Scientist: How does a nanobody grip a site where oily helical side chains lie beside a lysine and a loop with exposed backbone? It has to cover the greasy surface without stranding polar groups. The target is a TIR domain-containing protein from Nitrospirota.

Target sequence: MTQQKITIFISHAKDDETLAILLKDFLENIFLNANFFVSGSDLGGGEVWIEELRDKLESATAIIALITPYAVENKWVYFEAGAGFAQRRSIPLIADGMTFKTLPIPLSLLQGRTFDISGLKALTSDIAILMVS

Starting nanobody: EVQLVESGGGLVQPGGSLRLSCAASGFTFDIIGSAWFRQAPGKEREFVAESLLPNVTNYGASVVGRFTMSRDDSKNTVYLQMNSLRAEDTAVYYCAAKELTEDLILDYYWGQGTLVTVSS

Folding the sequences together gives this model.
Amino acid sequence: MTQQKITIFISHAKDDETLAILLKDFLENIFLNANFFVSGSDLGGGEVWIEELRDKLESATAIIALITPYAVENKWVYFEAGAGFAQRRSIPLIADGMTFKTLPIPLSLLQGRTFDISGLKALTSDIAILMVS
Amino acid sequence: EVQLVESGGGLVQPGGSLRLSCAASGFTFDIIGSAWFRQAPGKEREFVAESLLPNVTNYGASVVGRFTMSRDDSKNTVYLQMNSLRAEDTAVYYCAAKELTEDLILDYYWGQGTLVTVSS
């Protein structure tokens, strides 16, 4: 019987793609038994794409929302973060000068972490706890 | 200087058990996490187990249910309890530790390995 890998979903604005890839690479080296899905918020439309997005959000153990000044103006980052709200699976990761005080509603209703050494360590623990929930 | 020293390897019969230890100096295992890997002759290194938190461990599909990872923070040591050993578990077992630096670089530290031989 094969143990199923967990899925970590990374939500980001298109302008933050480079930062999102760096975050993915960092997490891959921490969570050695995990799959990653990095959402490009440049949506071409189409029914097949929306069904794939739904399936990935539903199956994700954790949804990491990369929050920058670009992300707070991106409707899809809010939508993707909202998918895990009820299960407390969504974690805002705050970067590029954003603070918890400037985090807009509804993102401010989630327990967020900062993109620094203490925040990344806390994020690692948050994801690990979700793996056993 | 960071050092990891594995011990507890040896020769064991199929169905037997061994407990591997990995003692660390120069840092603690409670920073990011630790892992066990193994490498059989002529094969690529294979993930065996990882400890992300004291109560959160993940196992490779080939060992799940047979191997148990644990740690003793007071001794700065992690363990791999290997039960129901099979011939295909024969390998050099390596301990690894993961440390996040202040520059946000993830460093890996590796031990020298300990040989486990399961003879049929």
């Amino acid at each position: 019987m094969t143990q199923q890998k967990i899925t970590i979903f990374i939500s980001h604005a298109k302008d933050d793609e480079t930062l999102a890839i760096l975050l993915k690479d960092f997490l891959e080296n921490i969570f050695l038994n995990a799959n990653f899905f990095v959402s490009g918020s440049d949506l071409g439309g189409g029914e097949v794409w929306i069904e794939e997005l739904r399936d990935k959000l539903e199956s994700a153990t954790a949804i990491i929302a990369l929050i920058t000044p670009y992300a707070v103006e991106n409707k899809w980052v809010y939508f993707e973060a909202g998918a895990g709200f009820a299960q407390r699976r969504s974690i805002p990761l705050i970067a590029d000068g954003m603070t918890f005080k400037t985090l807009p509603i509804p993102l401010s209703l989630l327990q967020g972490r900062t993109f620094d050494i203490s925040g990344l360590k806390a994020l690692t623990s948050d994801i690990a706890i979700l793996m056993v929930s | 200087e960071v050092q990891l020293v594995e011990s507890g390897g040896g020769l064991v019969q199929p169905g037997g058990s061994l407990r591997l230890s990995c003692a660390a100096s120069g840092f603690t295992f409670d920073i990011i996490g630790s892992a066990w890997f193994r490498q059989a002759p002529g094969k690529e290194r294979e993930f065996v187990a990882e400890s992300l938190l004291p109560n959160v461990t993940n196992y490779g599909a080939s060992v799940v249910g047979r191997f148990t990872m644990s740690r003793d923070d007071s001794k700065n040591t992690v363990y791999l309890q290997m039960n129901s050993l099979r011939a295909e578990d024969t390998a050099v077992y390596y301990c690894a530790a993961k440390e996040l630096t202040e520059d946000l670089i993830l460093d890996y530290y590796w031990g020298q390995g300990t040989l486990v031989t399961v003879s049929s």

Colleague: The structures and binding changes here all come from computation on predicted interfaces, not from measurement. Numbering is sequential along each chain, without an antibody scheme.

At the start, the binder's framework residues F37 and F47 rest on target L32. CDR2 covers target F31 and the helix around A128, CDR1 touches target I30, and the CDR3 leucines reach a patch including target F26, I30 and I117. Binder E50 and K98 hydrogen-bond to the target's backbone.

Scientist: Would L52Y+K98A+E102R bind better or worse than the starting design?

Colleague: Far worse, by prediction. Binder L52 lies against target F31 and M131, K98 bonds to the backbone of target I30, and E102 grazes target I117. Alanine cannot make that side-chain hydrogen bond, but the variant has no reliable placement to show which mutation matters.

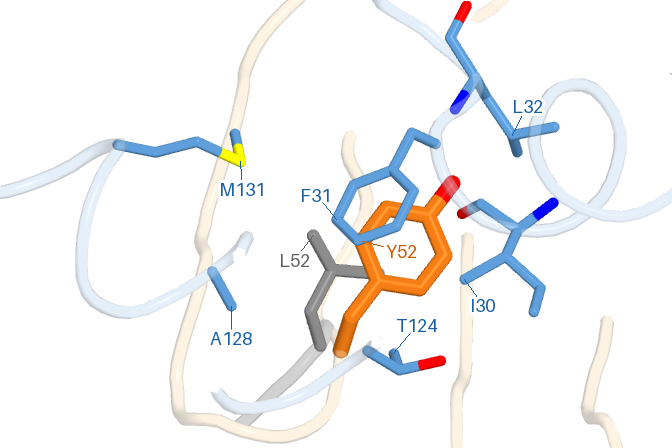
L52Y is overlaid on the earlier pose near target F31 and M131, with the old side chain gray, the new one orange and target residues blue. Throughout, dashed lines are the polar contacts of just the one model drawn; the discussion ignores those that don't recur across predictions.

Scientist: What would you expect I32L+Y59I+L100H to do to binding?

Colleague: I expect it to weaken greatly. Binder I32 contacts target I30, Y59 skims target Q3 and N33, and L100 sits on target F26 and I117. The new contacts are uncertain, though polar histidine may suit that oily patch poorly.

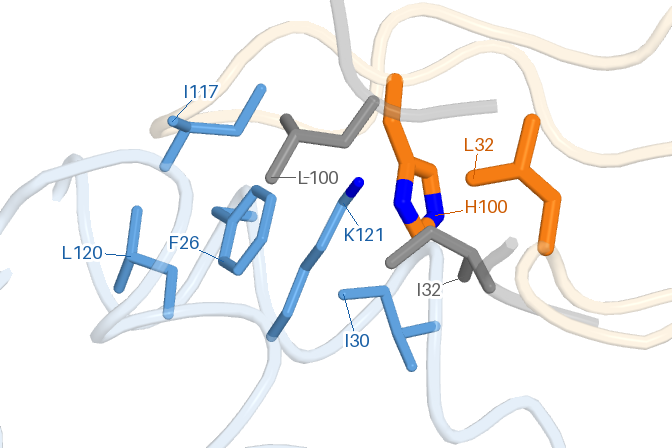
L100H and I32L are overlaid on the earlier pose near target F26, I30 and I117.

Scientist: Does L52W+L53T+K98H strengthen or weaken the complex?

Colleague: It weakens it sharply in the prediction, leaving no dependable pose. Tryptophan adds bulk by target F31 and M131, threonine offers less nonpolar surface to target S125 and A128, and histidine may not reach the backbone that binder K98 holds. Any could contribute.

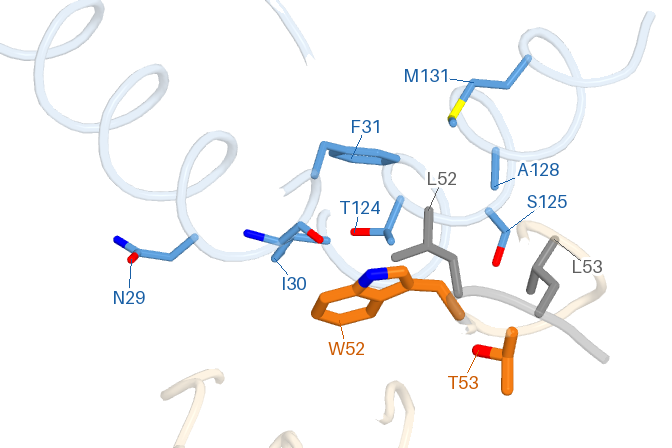
L52W and L53T are overlaid on the earlier pose near target F31, S125, A128 and M131.

Scientist: Would I31W+E50N+Y59T bind better or worse?

Colleague: Its predicted binding is far worse, and its placement is unresolved. Binder I31 and Y59 only brush the target, whereas E50 lies against target L32 and bonds to its backbone. The shorter asparagine is therefore a suspect, although nothing isolates it.

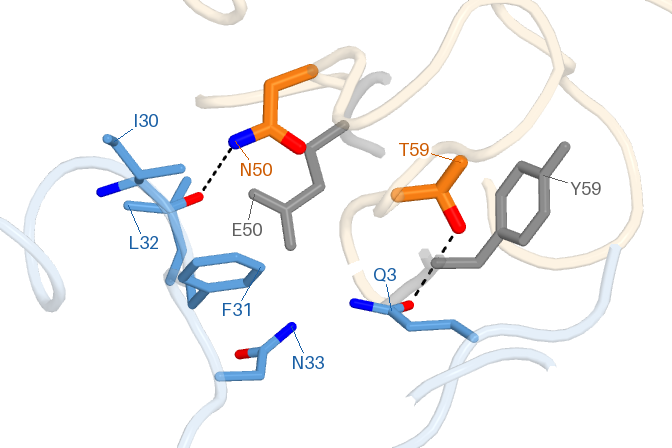
E50N and Y59T are shown with target Q3, L32 and N33.

Scientist: What should N55G+I105S do to binding, if anything?

Colleague: Probably weaken it, according to the model. Binder N55 in CDR2 loses a faint touch on target V132, and position 105 in CDR3 has no lasting target contact before or after. The contacts do not explain the decline, and the starting design remains the best so far.

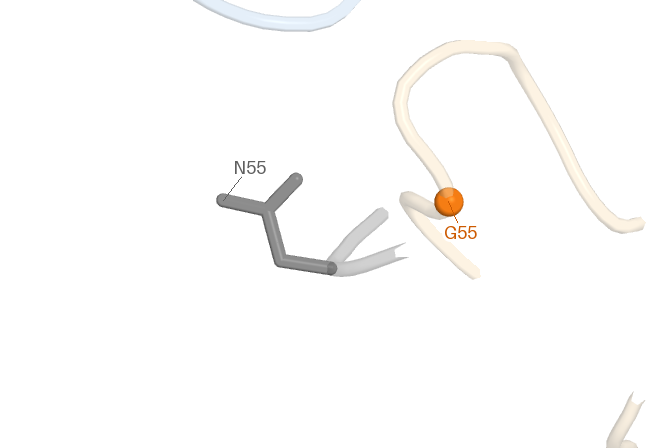
N55G is shown with no target residue close enough to draw.

Scientist: Does I32V+K98L+Y108H strengthen or weaken the complex?

Colleague: It is predicted to weaken it greatly, with no trustworthy arrangement. Valine trims the side chain facing target I30, and leucine cannot donate lysine's hydrogen bond to that residue's backbone. Both are plausible costs, while binder Y108 has only light contact with target N29 and L32 to lose.

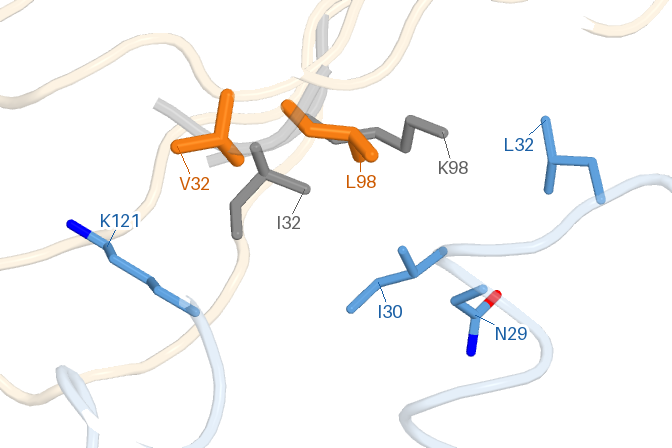
K98L and I32V are overlaid on the earlier pose near target N29, I30 and L32.

Scientist: Would L52Y+P54V+T57A bind better or worse?

Colleague: Better, in the prediction, so all three CDR2 mutations carry forward. Y52 keeps leucine's contacts with target F31 and M131 and adds target A128. V54 settles on target S125 and I129, where proline has no steady contact, and A57 grazes target M131.

Elsewhere, binder D30 gains a salt bridge to target K121, L53 meets that same lysine, and E50 reaches target F31. Binder L100 and L104 lose contact with target I117 and D116, respectively. Broader helix coverage may explain the gain, but no single mutation earns the credit. Tyrosine evidently fits here, despite its earlier showing alongside K98A+E102R.

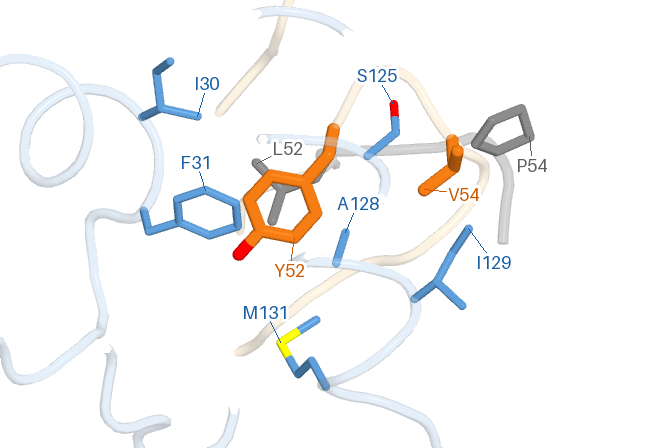
L52Y and P54V are shown with target F31, S125, A128, I129 and M131.

Scientist: What would you expect from adding I32L+L53I?

Colleague: Much weaker predicted binding, with the pose in doubt. Binder I32 rests on target I30, and L53 on target K121. Both swaps preserve size and oiliness but move a branch point, suggesting that shape matters at one or both positions.

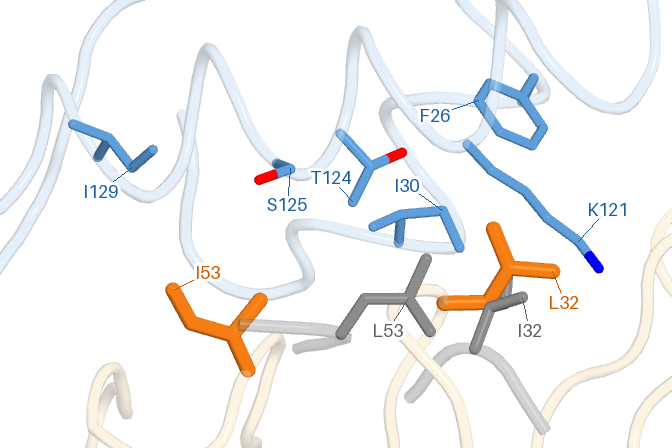
I32L and L53I are shown with target I30, K121 and S125.

Scientist: Does A35Y+E50Y+T101G strengthen or weaken the complex?

Colleague: It weakens the modelled complex severely, and no clear pose emerges. Binder E50 now bonds to the backbone of target L32 and N33, while A35 just reaches target L32. Two tyrosines may crowd that loop. Glycine also removes a side chain that skims target I117.

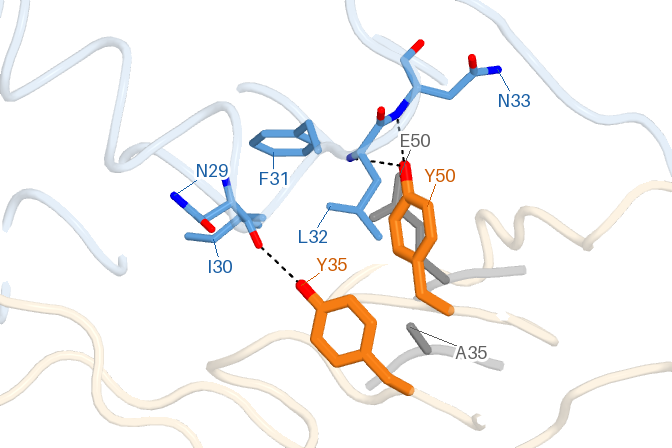
E50Y and A35Y are shown with target F31, L32 and N33.

Scientist: Would K98V+Y108N bind better or worse than the best design so far?

Colleague: Far worse, the model predicts. Binder K98 bonds to the backbone of target I30, while Y108 now leans on target N29 and bonds to its backbone. Changing both may release this stretch, though the variant cannot be placed reliably.

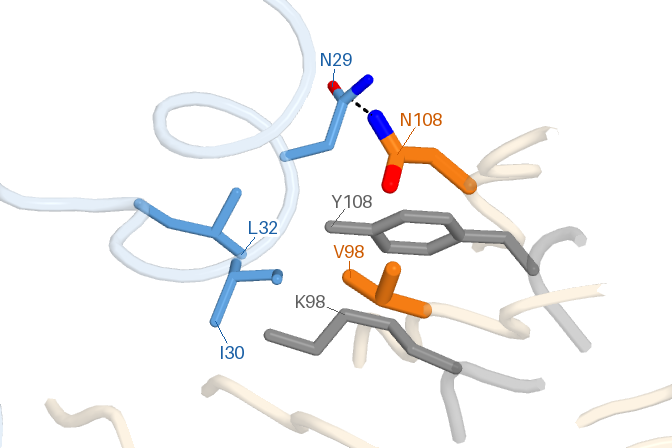
K98V and Y108N are shown with target N29, I30 and L32.

Scientist: What should D107N+Y108N do to binding?

Colleague: Probably strengthen it, by prediction, and both mutations join the best design so far. Binder position 107 loses its charge but has no steady target contact either way. N108 only brushes target N29, while binder K98 moves onto that residue, switching its backbone hydrogen bond from target I30 to N29.

Lysine thus seems to take over tyrosine's role, which valine in K98V+Y108N could not fully do. That may explain why Y108N is tolerated, but the source of the gain remains unclear.

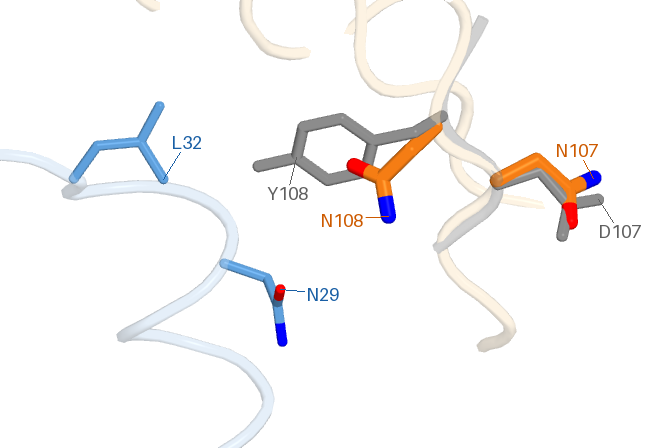
Y108N and D107N are shown with target N29 and L32.

Scientist: Does Y52I+K98Q strengthen or weaken that complex?

Colleague: It is computed to weaken it greatly. I52 contacts target I30 and F31 but gives up target A128 and M131. Q98 keeps the backbone bond to target N29 without lysine's packing against target N29 and L32. Binder E50 also loses its bond to target N33, while L53 gains target T124. Keeping the hydrogen bond at 98 is apparently not enough.

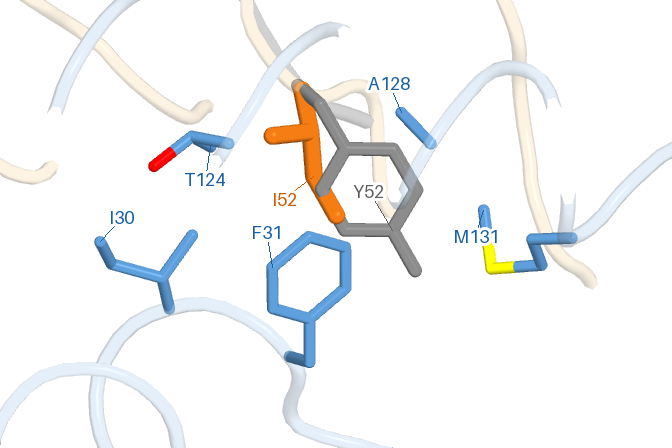
Y52I is shown with target I30, F31, A128 and M131.

Scientist: Would I32Y+Y52F+V56T bind better or worse?

Colleague: Far worse, as modelled. F52 retains tyrosine's partners and adds target I30, while Y32 keeps target I30 and reaches target K121. However, T56 holds only target V132, losing A128, and binder L53 and V54 lose target K121 and S125, respectively. The bulky Y32 or the more polar T56 may unsettle CDR2 on the helix, and the missing hydroxyl at 52 could matter too.

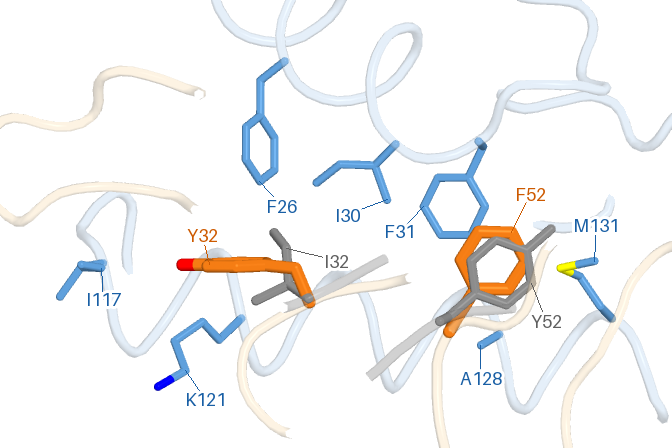
Y52F and I32Y are shown with target I30, F31, K121, A128 and M131.

Scientist: What would you expect Y59T+K98V+L106V to do?

Colleague: I expect weaker binding. T59 loses the bond from its own backbone to target N33. V98 touches target I30 instead of bonding to target N29, and V106 keeps target F26 and I30 while adding N29.

Binder F47 leaves target L32, and E50 loses both target F31 and its bond to L32. New contacts appear, including a bond from binder N108 to the backbone of target N29, but they seem not to offset the looser hold on the loop.

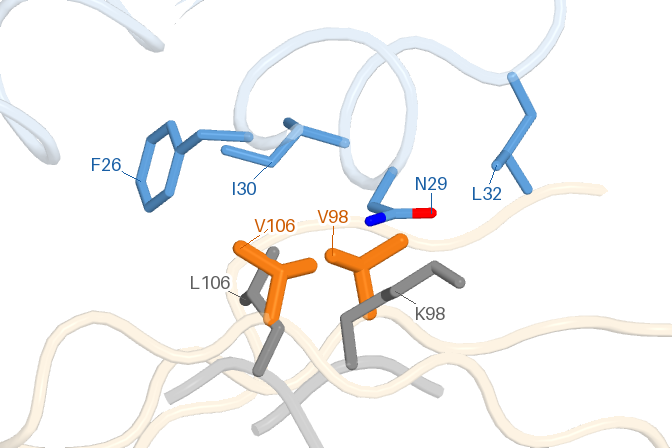
L106V and K98V are shown with target F26, N29, I30 and L32.

Scientist: Does L53Y+L104E strengthen or weaken the complex?

Colleague: It weakens it greatly in the prediction, with no settled placement. Binder L104 lies on target I117 and L120, where burying a glutamate would probably be costly. Tyrosine may also fit poorly where binder L53 meets target K121.

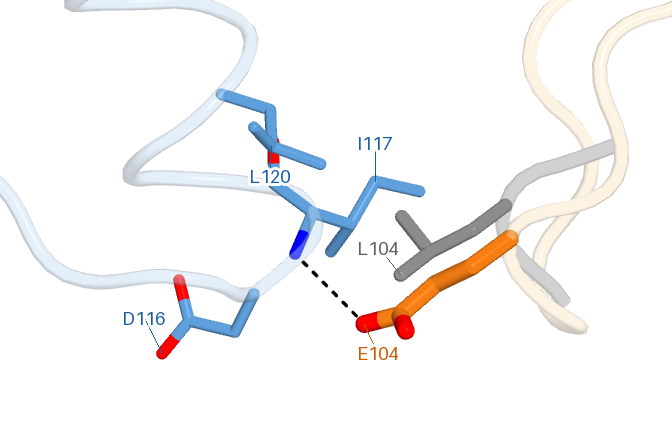
L104E is shown with target D116, I117 and L120.

Scientist: Would D30S+L100Y bind better or worse?

Colleague: The prediction is far worse. Serine cannot keep binder D30's salt bridge to target K121, and tyrosine may be too large for L100's place against target F26 and K121. Without a credible pose, both remain inferences.

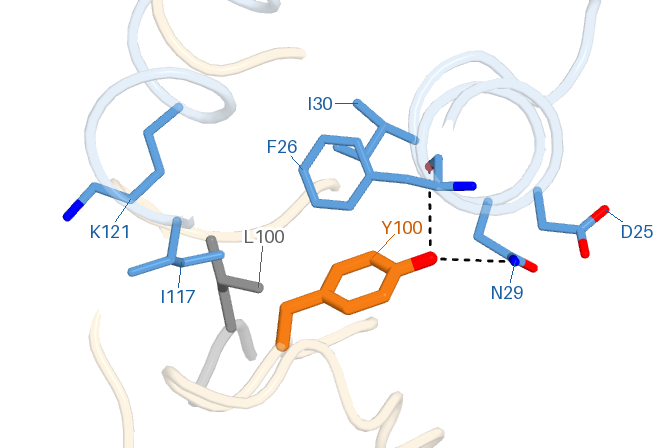
L100Y is shown with target F26, I117 and K121.

Scientist: What should Y52K+V54A+L100Y do to binding?

Colleague: It is expected to weaken it greatly, and the new contacts are unresolved. Lysine brings charge toward target F31, A128 and M131, while alanine offers less surface to target S125 and I129. L100Y recurs, but again with other plausible causes.

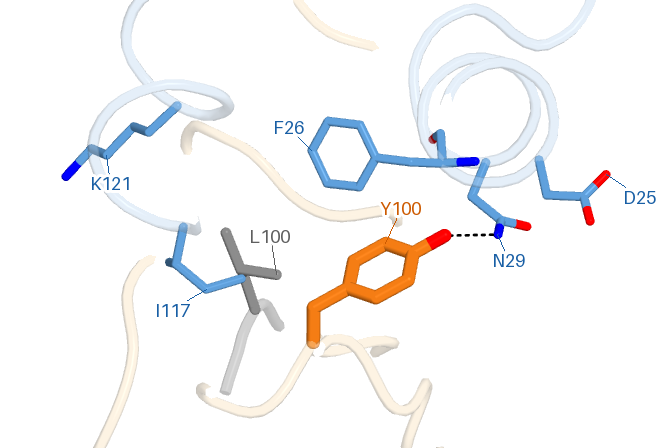
L100Y is shown with target D25, F26, N29, I117 and K121.

Scientist: Does Y52I+N107D strengthen or weaken the complex?

Colleague: It strongly weakens the predicted complex, whose arrangement becomes uncertain. Isoleucine removes the ring spanning target F31, A128 and M131, and aspartate restores a charge at a position without steady target contact. Both designs containing Y52I fare badly, which implicates it without isolating it.

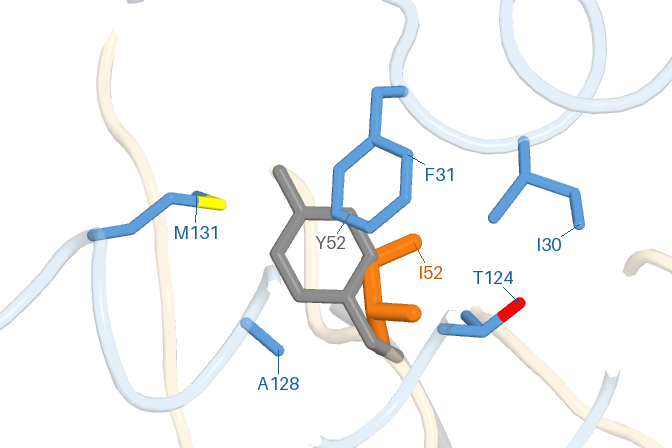
Y52I is shown with target F31, A128 and M131.

Scientist: Which design is best overall?

Colleague: The one carrying L52Y+P54V+T57A+D107N+Y108N. It is predicted to bind far better than the start, with moderate confidence in its interface.

Final sequence: EVQLVESGGGLVQPGGSLRLSCAASGFTFDIIGSAWFRQAPGKEREFVAESYLVNVANYGASVVGRFTMSRDDSKNTVYLQMNSLRAEDTAVYYCAAKELTEDLILNNYWGQGTLVTVSS

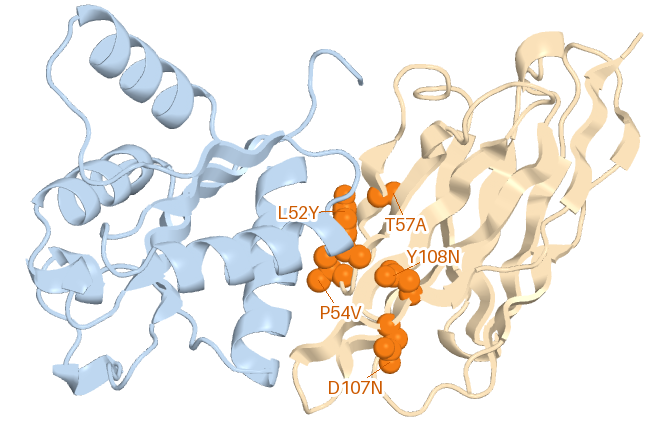
The final complex shows the target in pale blue and the binder in pale orange, with side chains that differ from the start as orange spheres.

Scientist: What does this target want from a binder?

Colleague: The predictions favor fitted nonpolar surfaces with polar anchors beside them. In CDR2, that means tyrosine at 52 spanning target F31, A128 and M131, with L53, V54 and V56 along the helix. Binder I32 and the CDR3 leucines at 100, 104 and 106 cover target F26, I30, I117 and L120, while framework F37 and F47 cover target L32.

The favored anchors are binder E50 at the backbone of target L32 and N33, binder N58 and Y59 at target N33, a long lysine at 98 reaching the backbone of target N29, and an aspartate at 30 paired with target K121.

The predictions disfavor designs that replace E50 or K98, put charge on the oily patches, or reshape binder I32, L53 or L100. Since every design changes several residues, these cautions are firmer for the combinations than for any single mutation.